# Designing a minibinder against an alphaproteobacterial SRPBCC-family protein

The target is an SRPBCC-family protein from Alphaproteobacteria, possibly one domain of a longer chain. The binder is a 74-residue minibinder.

Target sequence: MTGIAQLQHRFALPVEELWALIGDFGQVGRWSGRPPEACVQEGEGIGALRTLTLDDGRQVVDRLEAEGDRFYSYSIVSSPFPVKSYAATMSVASVDARTSELTWRGTVEPDGMSDEQGAALFESMYKYGVGLMERQIARMQQPDGIGPAGRAE

Starting binder sequence: NEFPEFTPQEVEAILEMLLVLAEDDPDLKKEIEELMKNIDDKGSEGYRKRLKRVIKKVLKKSGSSFLAFFLAFL

Predicted structure:
Amino acid sequence: MTGIAQLQHRFALPVEELWALIGDFGQVGRWSGRPPEACVQEGEGIGALRTLTLDDGRQVVDRLEAEGDRFYSYSIVSSPFPVKSYAATMSVASVDARTSELTWRGTVEPDGMSDEQGAALFESMYKYGVGLMERQIARMQQPDGIGPAGRAE
Amino acid sequence: NEFPEFTPQEVEAILEMLLVLAEDDPDLKKEIEELMKNIDDKGSEGYRKRLKRVIKKVLKKSGSSFLAFFLAFL
Repeated sequence: MTGIAQLQHRFALPVEELWALIGDFGQVGRWSGRPPEACVQEGEGIGALRTLTLDDGRQVVDRLEAEGDRFYSYSIVSSPFPVKSYAATMSVASVDARTSELTWRGTVEPDGMSDEQGAALFESMYKYGVGLMERQIARMQQPDGIGPAGRAE
Repeated sequence: NEFPEFTPQEVEAILEMLLVLAEDDPDLKKEIEELMKNIDDKGSEGYRKRLKRVIKKVLKKSGSSFLAFFLAFL
């Protein structure tokens, strides 16, 4: 049995710029505020592993399962979360020339809670992640802002 | 100081998570709902102190790794 977590969110930002910020599986630091050493990728392409190190030393290890022009899918290999399995997709689409939309959808097999509770917890994690993305976008749009990897725009 | 200044989206996400984790605790649920009701005050020192207190209570009660994950991003 699985829970379904999903969040859709519109950004005041063209889709190309949104994807440049959030679309690199191994570059979570571009939008998350985490330092480079807290997000390390091993390997390239499908099967690559991403290790996210939390402030308390606990780690989340994800595997890249699929990718395309405007999406990537991943699964948890190892984490402190009470889950038997978790897989998700981040995808983006243009709404118009200045507006884009993220769809973040995951399936979770929770351990020790209901499917509904597991889904709600991952949905709250998605909302938190969107908050981090909005914070980073706001920083990049200030007159003296510093964007990820320099201002690609 | 354990918590930086939160964006509105961050505070909403935290409160929604806390509601799930405190589902079986009516008093704690009430505290969380009050914070949600007064979210416009989120920048105030008093609001931030109440939020920190509720987070710690939920973490102690549930031991939730989801909440610990959120704290690592703060």

Structures and outcomes alike are computed, not measured: each change in binding reflects how a structure prediction model rates that variant's interface. Whether any of these designs really binds is unknown.

In the starting model, two binder helices do most of the work. Helix 1 lies along the target's helical stretch from Q117 to R135. Its I14 and A13 pack on the target's Y128, M17 packs on S124 and M125, and V20 packs on Q117, A120 and L121. Two acids face basic partners: E10 pairs with the target's R135, and E16 with K127. Helix 4 brings aromatic side chains. F66 and F69 meet the target's F81 and M125, F70 meets M125 and Y128, and F73 covers R34, Y128 and L132. At the edges, the backbone of E5 hydrogen-bonds to R135, and E23 hydrogen-bonds to Q117.

Each step below applies its replacements to the working design, the best one so far.

## F69W, F70E and A72T

Characterise the predicted binding outcome of replacing three helix 4 residues together: F69W, F70E and A72T.

Binding is predicted to be essentially unchanged, and the working design stays as it is. F69 packs on the target's L54, F81 and M125, but W69 finds no steady partner in a shifted pose. F70 packs on M125 and Y128, whereas E70 sits near D56, a like charge that probably doesn't help. T72 only grazes the target, and A72's backbone hydrogen bond to R34 is gone. The contacts don't show what makes up for these losses.

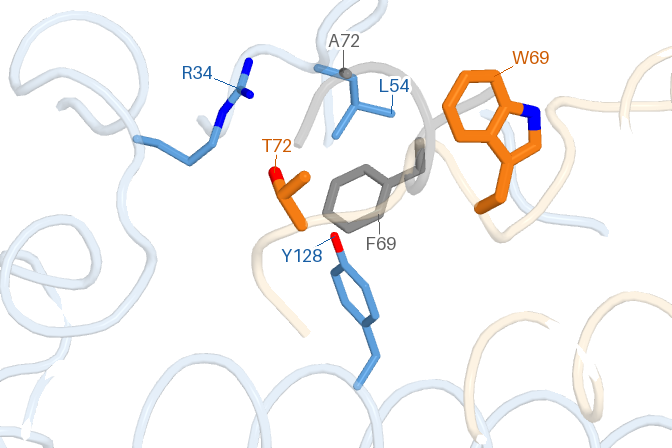
F69W and A72T, with old side chains in gray, new ones in orange and the target's R34, L54 and Y128 in blue; the old binder is laid onto the new pose. Throughout, dashed lines are the polar contacts of just the one model drawn; some don't hold up in repeat predictions, and the text doesn't count them.

## I14Y, E16R and F73E

Say what I14Y and E16R in helix 1, with F73E near the end of helix 4, do to the modelled interaction with the target.

They loosen it severely, by prediction, and none is kept. The model no longer places the binder with confidence, so the new contacts can't be read. The old ones can: I14 packs on the target's Y128, E16 forms a salt bridge with K127, and F73 packs on S32, R34, Y128 and L132. E16R puts a positive charge where an acid had faced a lysine, a likely part of the trouble, though the three replacements can't be separated.

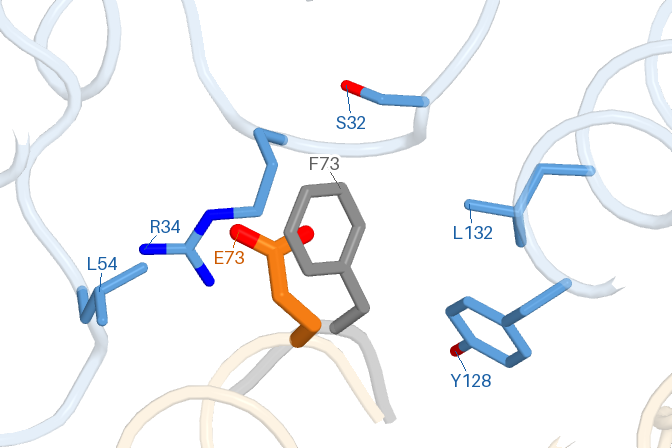
F73E, with the target's S32, R34, L54, Y128 and L132.

## E10D, F70S and F73M

Would E10D in helix 1, combined with F70S and F73M in helix 4, be a step backward for this binder?

No, the prediction is more like standing still, and the working design is kept. D10 retains both the salt bridge with the target's R135 and the packing on Y128, presumably because it keeps the negative charge. S70 only brushes M125 and Y128, which F70 had packed against. M73 holds on to R34 but gives up S32, Y128 and L132. F69 gains contact with L52, while E5 loses its backbone hydrogen bond to R135.

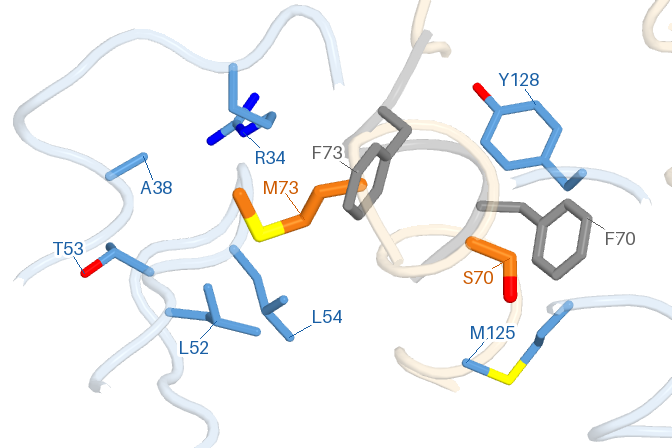
F73M and F70S, with the target's R34, A38, L52, T53, L54, M125 and Y128.

## M17H and F69I

Does predicted binding survive M17H, in the middle of helix 1, together with F69I in helix 4?

No, it weakens drastically in the model, and neither replacement is carried forward. M17 packs on the target's S124 and M125, and F69 on L54, F81 and M125. With both changed, no trustworthy placement remains. One plausible reason is that a polar histidine and a smaller isoleucine cover less greasy surface, but the pair doesn't say which matters.

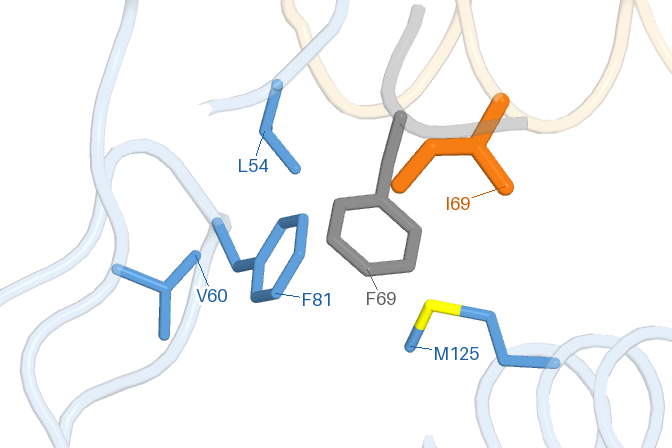
F69I, with the target's L54, V60, F81 and M125.

## T7Q and M17W

Characterise the predicted outcome of T7Q, in the loop before helix 1, with M17W within that helix.

Binding is predicted to be badly impaired, so the working design stands. T7 packs on the target's R135, and M17 on S124 and M125; the variant yields no reliable pose in which to find their successors. Tryptophan is much bulkier than methionine, so crowding at position 17 is a reasonable suspicion, but T7Q came along with it.

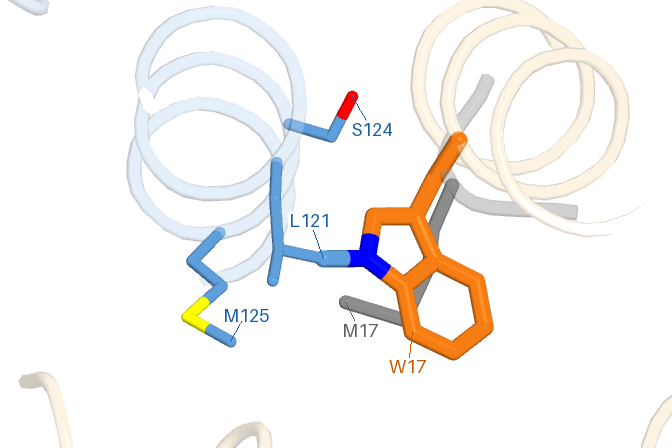
M17W, with the target's L121, S124 and M125.

## F66W and L71N

Say what F66W and L71N, both in helix 4, do to the modelled interaction.

Nothing notable: predicted binding holds level, and the working design isn't replaced. F66 packs on the target's F81, P82, L121, F122 and M125. W66 keeps P82 and L121 and adds M113. L71 had hardly met the target, while N71 hydrogen-bonds to D56, as its polar side chain allows. F70 loses Y128, so gains and losses may roughly cancel.

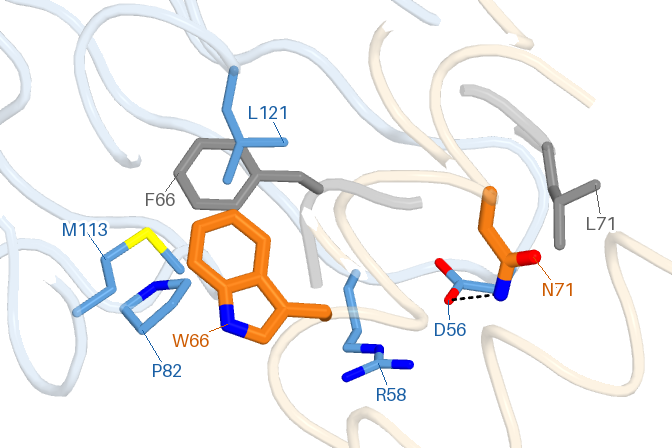
F66W and L71N, with the target's D56, R58, P82, M113 and L121; the old binder is laid onto the new pose.

## A13S and E16N

Would A13S and E16N, close together on helix 1, be a step backward for this binder?

Yes, predicted binding worsens greatly, and both are dropped. A13 packs on the target's K127 and Y128, and E16 packs on K127 and pairs with its charge. Asparagine is neutral and can't form that salt bridge, a likely contributor. The pose is too uncertain to show more, and A13S may share the blame.

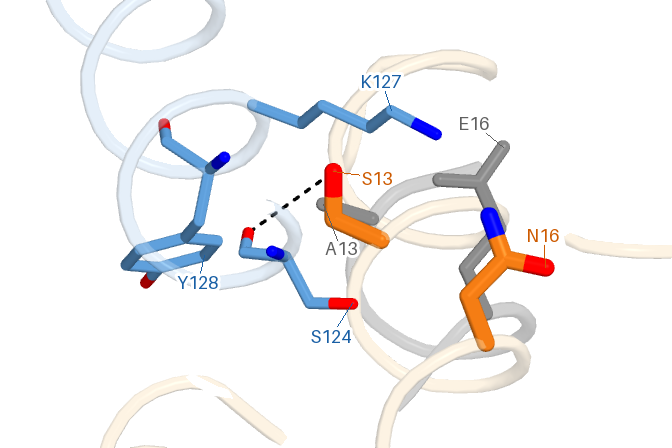
A13S and E16N, with the target's S124, K127 and Y128.

## I14V and M17L

Does predicted binding survive I14V and M17L, two helix 1 replacements that keep the side chains hydrophobic?

No, it collapses in the model, and the working design remains as it was. I14 packs on the target's Y128 and M17 on S124 and M125, but the variant has no dependable placement to compare. Both newcomers are greasy too, so polarity can't be the cause. The contacts don't explain so large a loss.

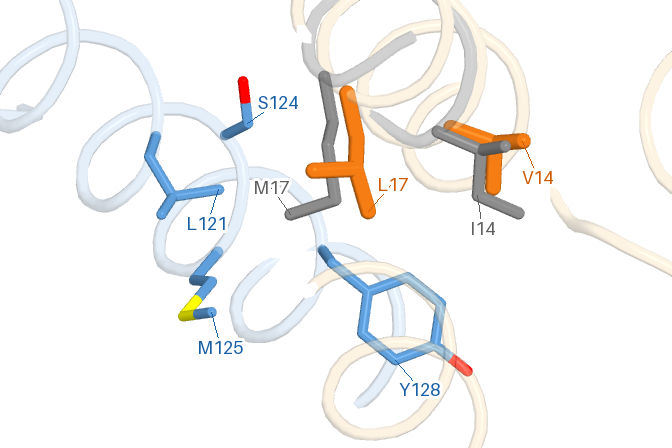
M17L and I14V, with the target's L121, S124, M125 and Y128.

## Q9M and L74V

Characterise the predicted outcome of Q9M, at the start of helix 1, with L74V at the binder's last residue.

Binding is predicted to improve, and both replacements join the working design. Q9 packs only on the target's G131, while M9 reaches H9, K127, V130 and G131. A longer-reaching, nonpolar side chain probably suits this patch. V74 trades Y128 for F81, and E12 gains a salt bridge with K127. M9 shows the larger gain in contacts, though the two changes weren't tried apart.

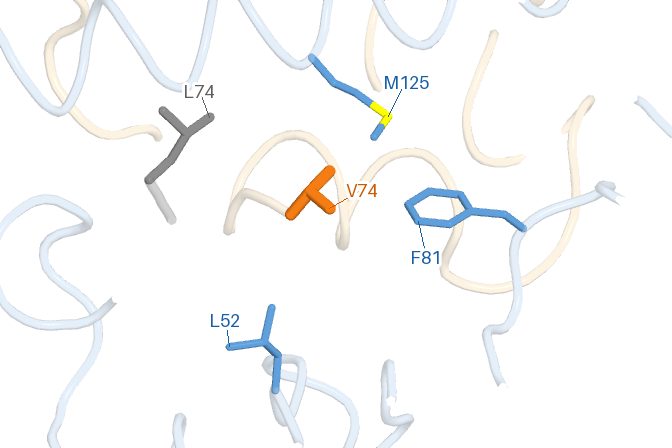
L74V, with the target's L52, F81 and M125; the old binder is laid onto the new pose.

## M9N, E12F and M17W

Say what M9N, E12F and M17W, all in helix 1, do to the modelled interaction.

They loosen it drastically, by prediction, and all three are set aside. M9 covers the target's H9, K127, V130 and G131, and E12 pairs with K127; M17 now only skims L121 and S124. No credible pose survives. Phenylalanine has no charge to offer K127, and asparagine is shorter and more polar than methionine, so either could contribute, as could M17W.

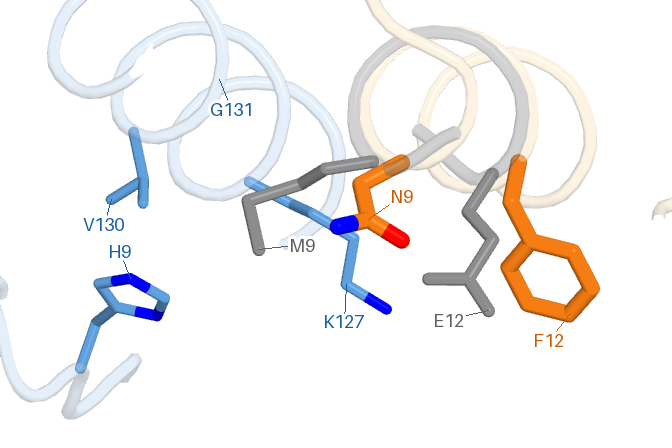
M9N and E12F, with the target's H9, K127, V130 and G131; the variant is laid onto the earlier design's pose.

## M17L and F73N

Would M17L in helix 1 and F73N in helix 4 be a step backward for this binder?

Yes, predicted binding worsens, and the working design is unchanged. L17 packs on the target's L121, a little firmer than M17's light touch. F73 had packed on V28, W31, S32, Y128 and L132, while N73 offers only a hydrogen bond to R34. Losing that broad aromatic contact is the likelier cause, since position 17 shows no clear loss.

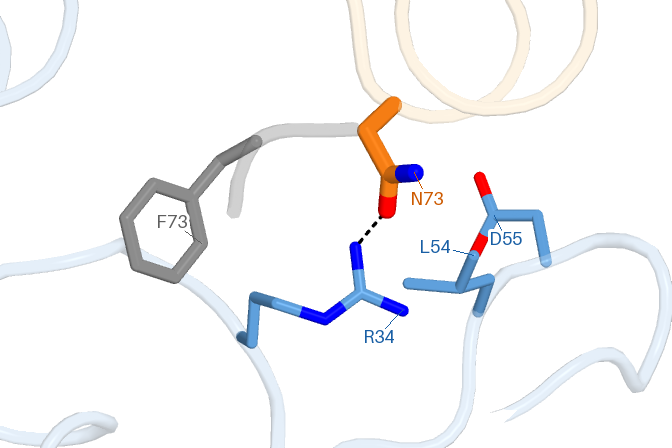
F73N, with the target's R34, L54 and D55; the old binder is laid onto the new pose.

## M9R, A13I and I14F

Does predicted binding survive M9R, A13I and I14F, three replacements along helix 1?

No, it weakens greatly in the model, and none is adopted. R9 lies near the target's K127, where like charges should repel. I13 keeps K127 and Y128 and adds S124, yet F14 loses I14's hold on Y128. The pose shifts, and E12's salt bridge with K127 and E5's backbone hydrogen bond to R135 both vanish.

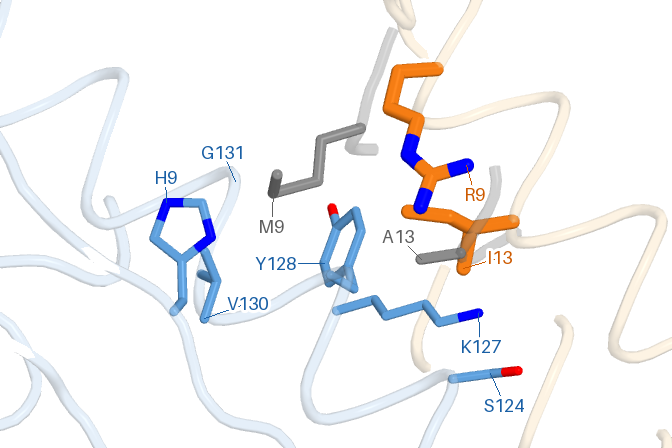
A13I and M9R, with the target's H9, S124, K127, Y128, V130 and G131.

## E16R and F73Y

Characterise the predicted outcome of E16R in helix 1 with F73Y in helix 4.

Binding is predicted to be impaired, and the working design carries on without them. E16's salt bridge with the target's K127 gives way to an arginine that scarcely touches K127 or S124, as two positive charges would suggest. Y73 only grazes R34 and L52, where F73 had packed broadly. Either change could account for the loss.

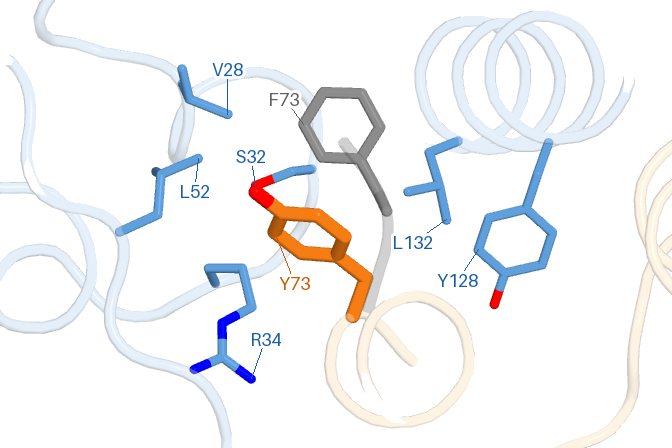
F73Y, with the target's V28, S32, R34, L52, Y128 and L132; the old binder is laid onto the new pose.

## M9T and F66Q

Say what M9T in helix 1 and F66Q in helix 4 do to the modelled interaction.

They loosen it, by prediction, and the working design keeps M9 and F66. T9 still packs on the target's K127 and G131 but no longer reaches H9 or V130, as its smaller size would suggest. F66 packs on F81, P82 and L121, whereas Q66 merely brushes R58. A polar side chain is probably a poor match for that greasy patch, though both positions lose contact.

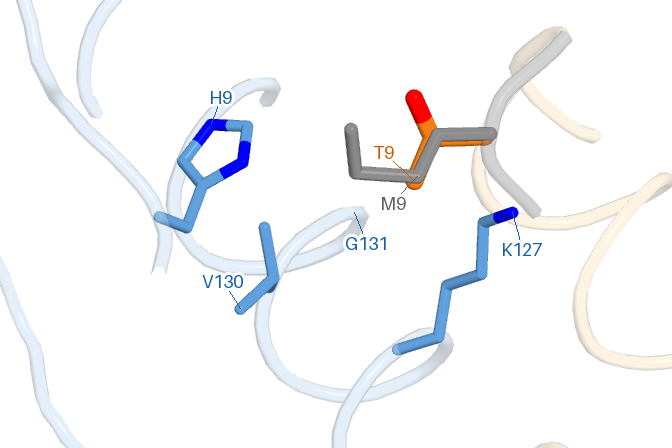
M9T, with the target's H9, K127, V130 and G131.

## E16D and F66W

Would E16D in helix 1 and F66W in helix 4 be a step backward for this binder?

No, a step forward by prediction, and both enter the working design. D16 keeps the salt bridge with the target's K127. W66 packs on P80, F81, P82, L121 and M125, more than F66 managed, perhaps because its aromatic surface is larger. The pose shifts too, bringing M17 and L71 onto Y128 but costing E12 its salt bridge with K127, so the gain belongs to the pair.

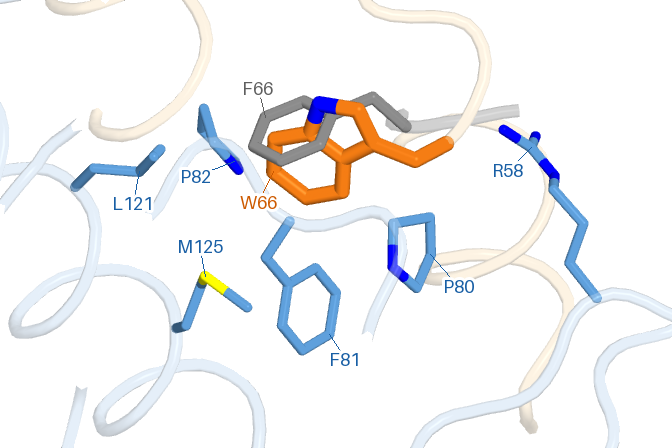
F66W, with the target's R58, P80, F81, P82, L121 and M125.

## T7Y and A72Y

Does predicted binding survive T7Y, in the loop before helix 1, and A72Y, late in helix 4?

No, it weakens in the model, and the working design stays put. Yet both tyrosines gain contacts: Y7 packs on the target's R135 and A138, and Y72 packs on L54 while its backbone hydrogen-bonds to R34. Meanwhile the pose shifts, and M17 loses M125 and Y128. Fitting two bulky side chains may cost more than it returns, but the contacts don't settle it.

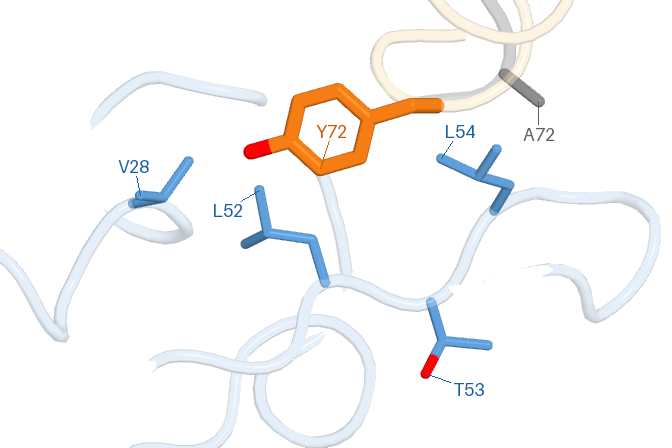
A72Y, with the target's V28, L52, T53 and L54; the old binder is laid onto the new pose.

## M17H, F69I and F73M

Characterise the predicted outcome of M17H in helix 1 with F69I and F73M in helix 4.

Binding is predicted to improve, and all three are carried forward. H17 keeps the target's L121 and M125 and adds a hydrogen bond to S124, which its polar ring permits. I69 leaves L54, D55 and D56 for P80 and F81. M73 packs on L54, and its backbone hydrogen-bonds to R34. M17H and F69I failed together in the starting design; the contacts don't say whether F73M or the earlier replacements make the difference.

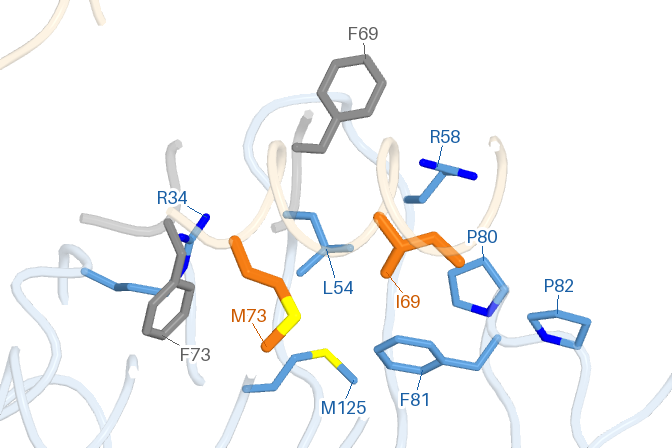
F73M and F69I, with the target's R34, L54, R58, P80, F81, P82 and M125.

## I14A and V20M

Say what I14A and V20M, both in helix 1, do to the modelled interaction.

They loosen it severely, by prediction, and neither is retained. I14 packs on the target's Y128, and V20 on Q117, A120 and L121, but the variant has no pose firm enough to compare. Alanine is much smaller than isoleucine and probably leaves Y128 poorly covered. V20M may matter as well.

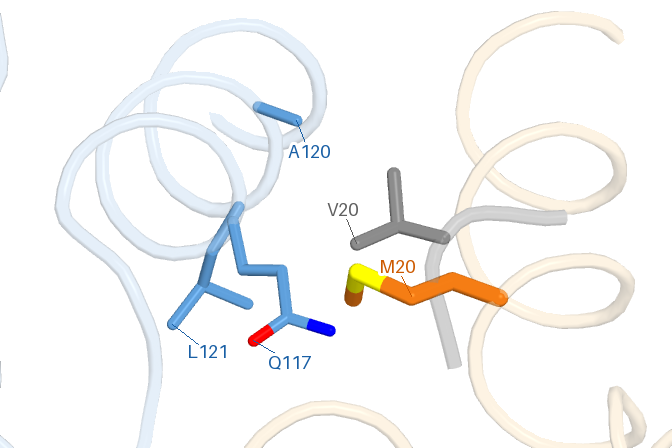
V20M, with the target's Q117, A120 and L121.

## L18M and W66M

Would L18M in helix 1 and W66M in helix 4 be a step backward for this binder?

Yes, predicted binding worsens, and the working design keeps L18 and W66. Position 18 has no steady target contact before or after. M66 still packs on the target's F81, P82, L121, F122 and M125 but loses V83 and M113. The smaller, nonaromatic side chain is therefore the likelier cause, though L18M isn't ruled out.

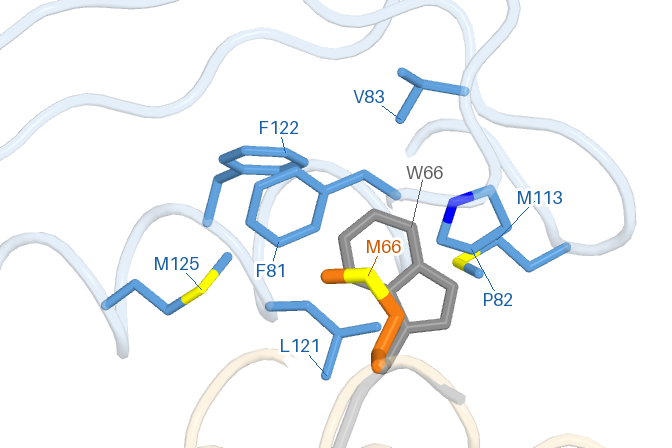
W66M, with the target's F81, P82, V83, M113, L121, F122 and M125.

## The best design

The overall best is the working design after M17H, F69I and F73M, which also carries Q9M, L74V, E16D and F66W. Its predicted binding is far better than the starting design's, with a confidently modelled interface.

Final binder sequence: NEFPEFTPMEVEAILDHLLVLAEDDPDLKKEIEELMKNIDDKGSEGYRKRLKRVIKKVLKKSGSSWLAIFLAMV

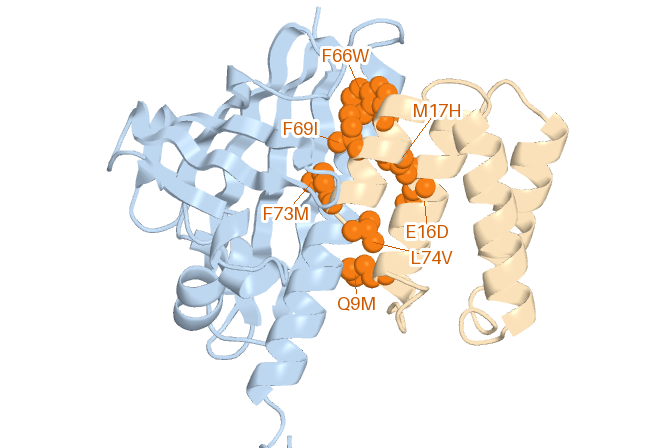
The whole final complex, with the target in pale blue, the binder in pale orange and the side chains that differ from the start as orange spheres.

## What this target wants from a binder

The predictions favor a helix 1 that is greasy where it meets the target's Y128 and L121, and acidic where it meets K127 and R135. Position 14 is best left as isoleucine: tyrosine, valine, phenylalanine and alanine all accompany large losses, though never alone. A13 and V20 also look worth keeping, on thinner evidence. Position 16 wants an acid to pair with K127; arginine and asparagine appear only in weakened variants. At position 10, aspartate keeps the pairing with R135 as glutamate does.

Position 9 favors methionine, which reaches the target's H9 and V130; asparagine, arginine and threonine there all come with losses. Position 66 favors a broad aromatic side chain against F81, P82 and L121. Tryptophan is neutral in one combination and part of a gain in another, while glutamine and methionine accompany losses.

Other positions depend on their surroundings. Histidine at 17 and isoleucine at 69 fail in the starting design but belong to the best one, so a replacement that fails early may merit another try. Tryptophan or leucine at 17 never accompanies a gain. At 73, methionine is neutral or part of a gain, while glutamate, asparagine and tyrosine appear only in weakened variants. Position 70 seems tolerant, since glutamate and serine there come at no clear predicted cost.

What to avoid, then, is positive charge near K127, polar side chains on the greasy patch around F81, and the assumption that more contacts always mean better predicted binding: the two tyrosines at 7 and 72 gain contacts in a variant that is weaker overall.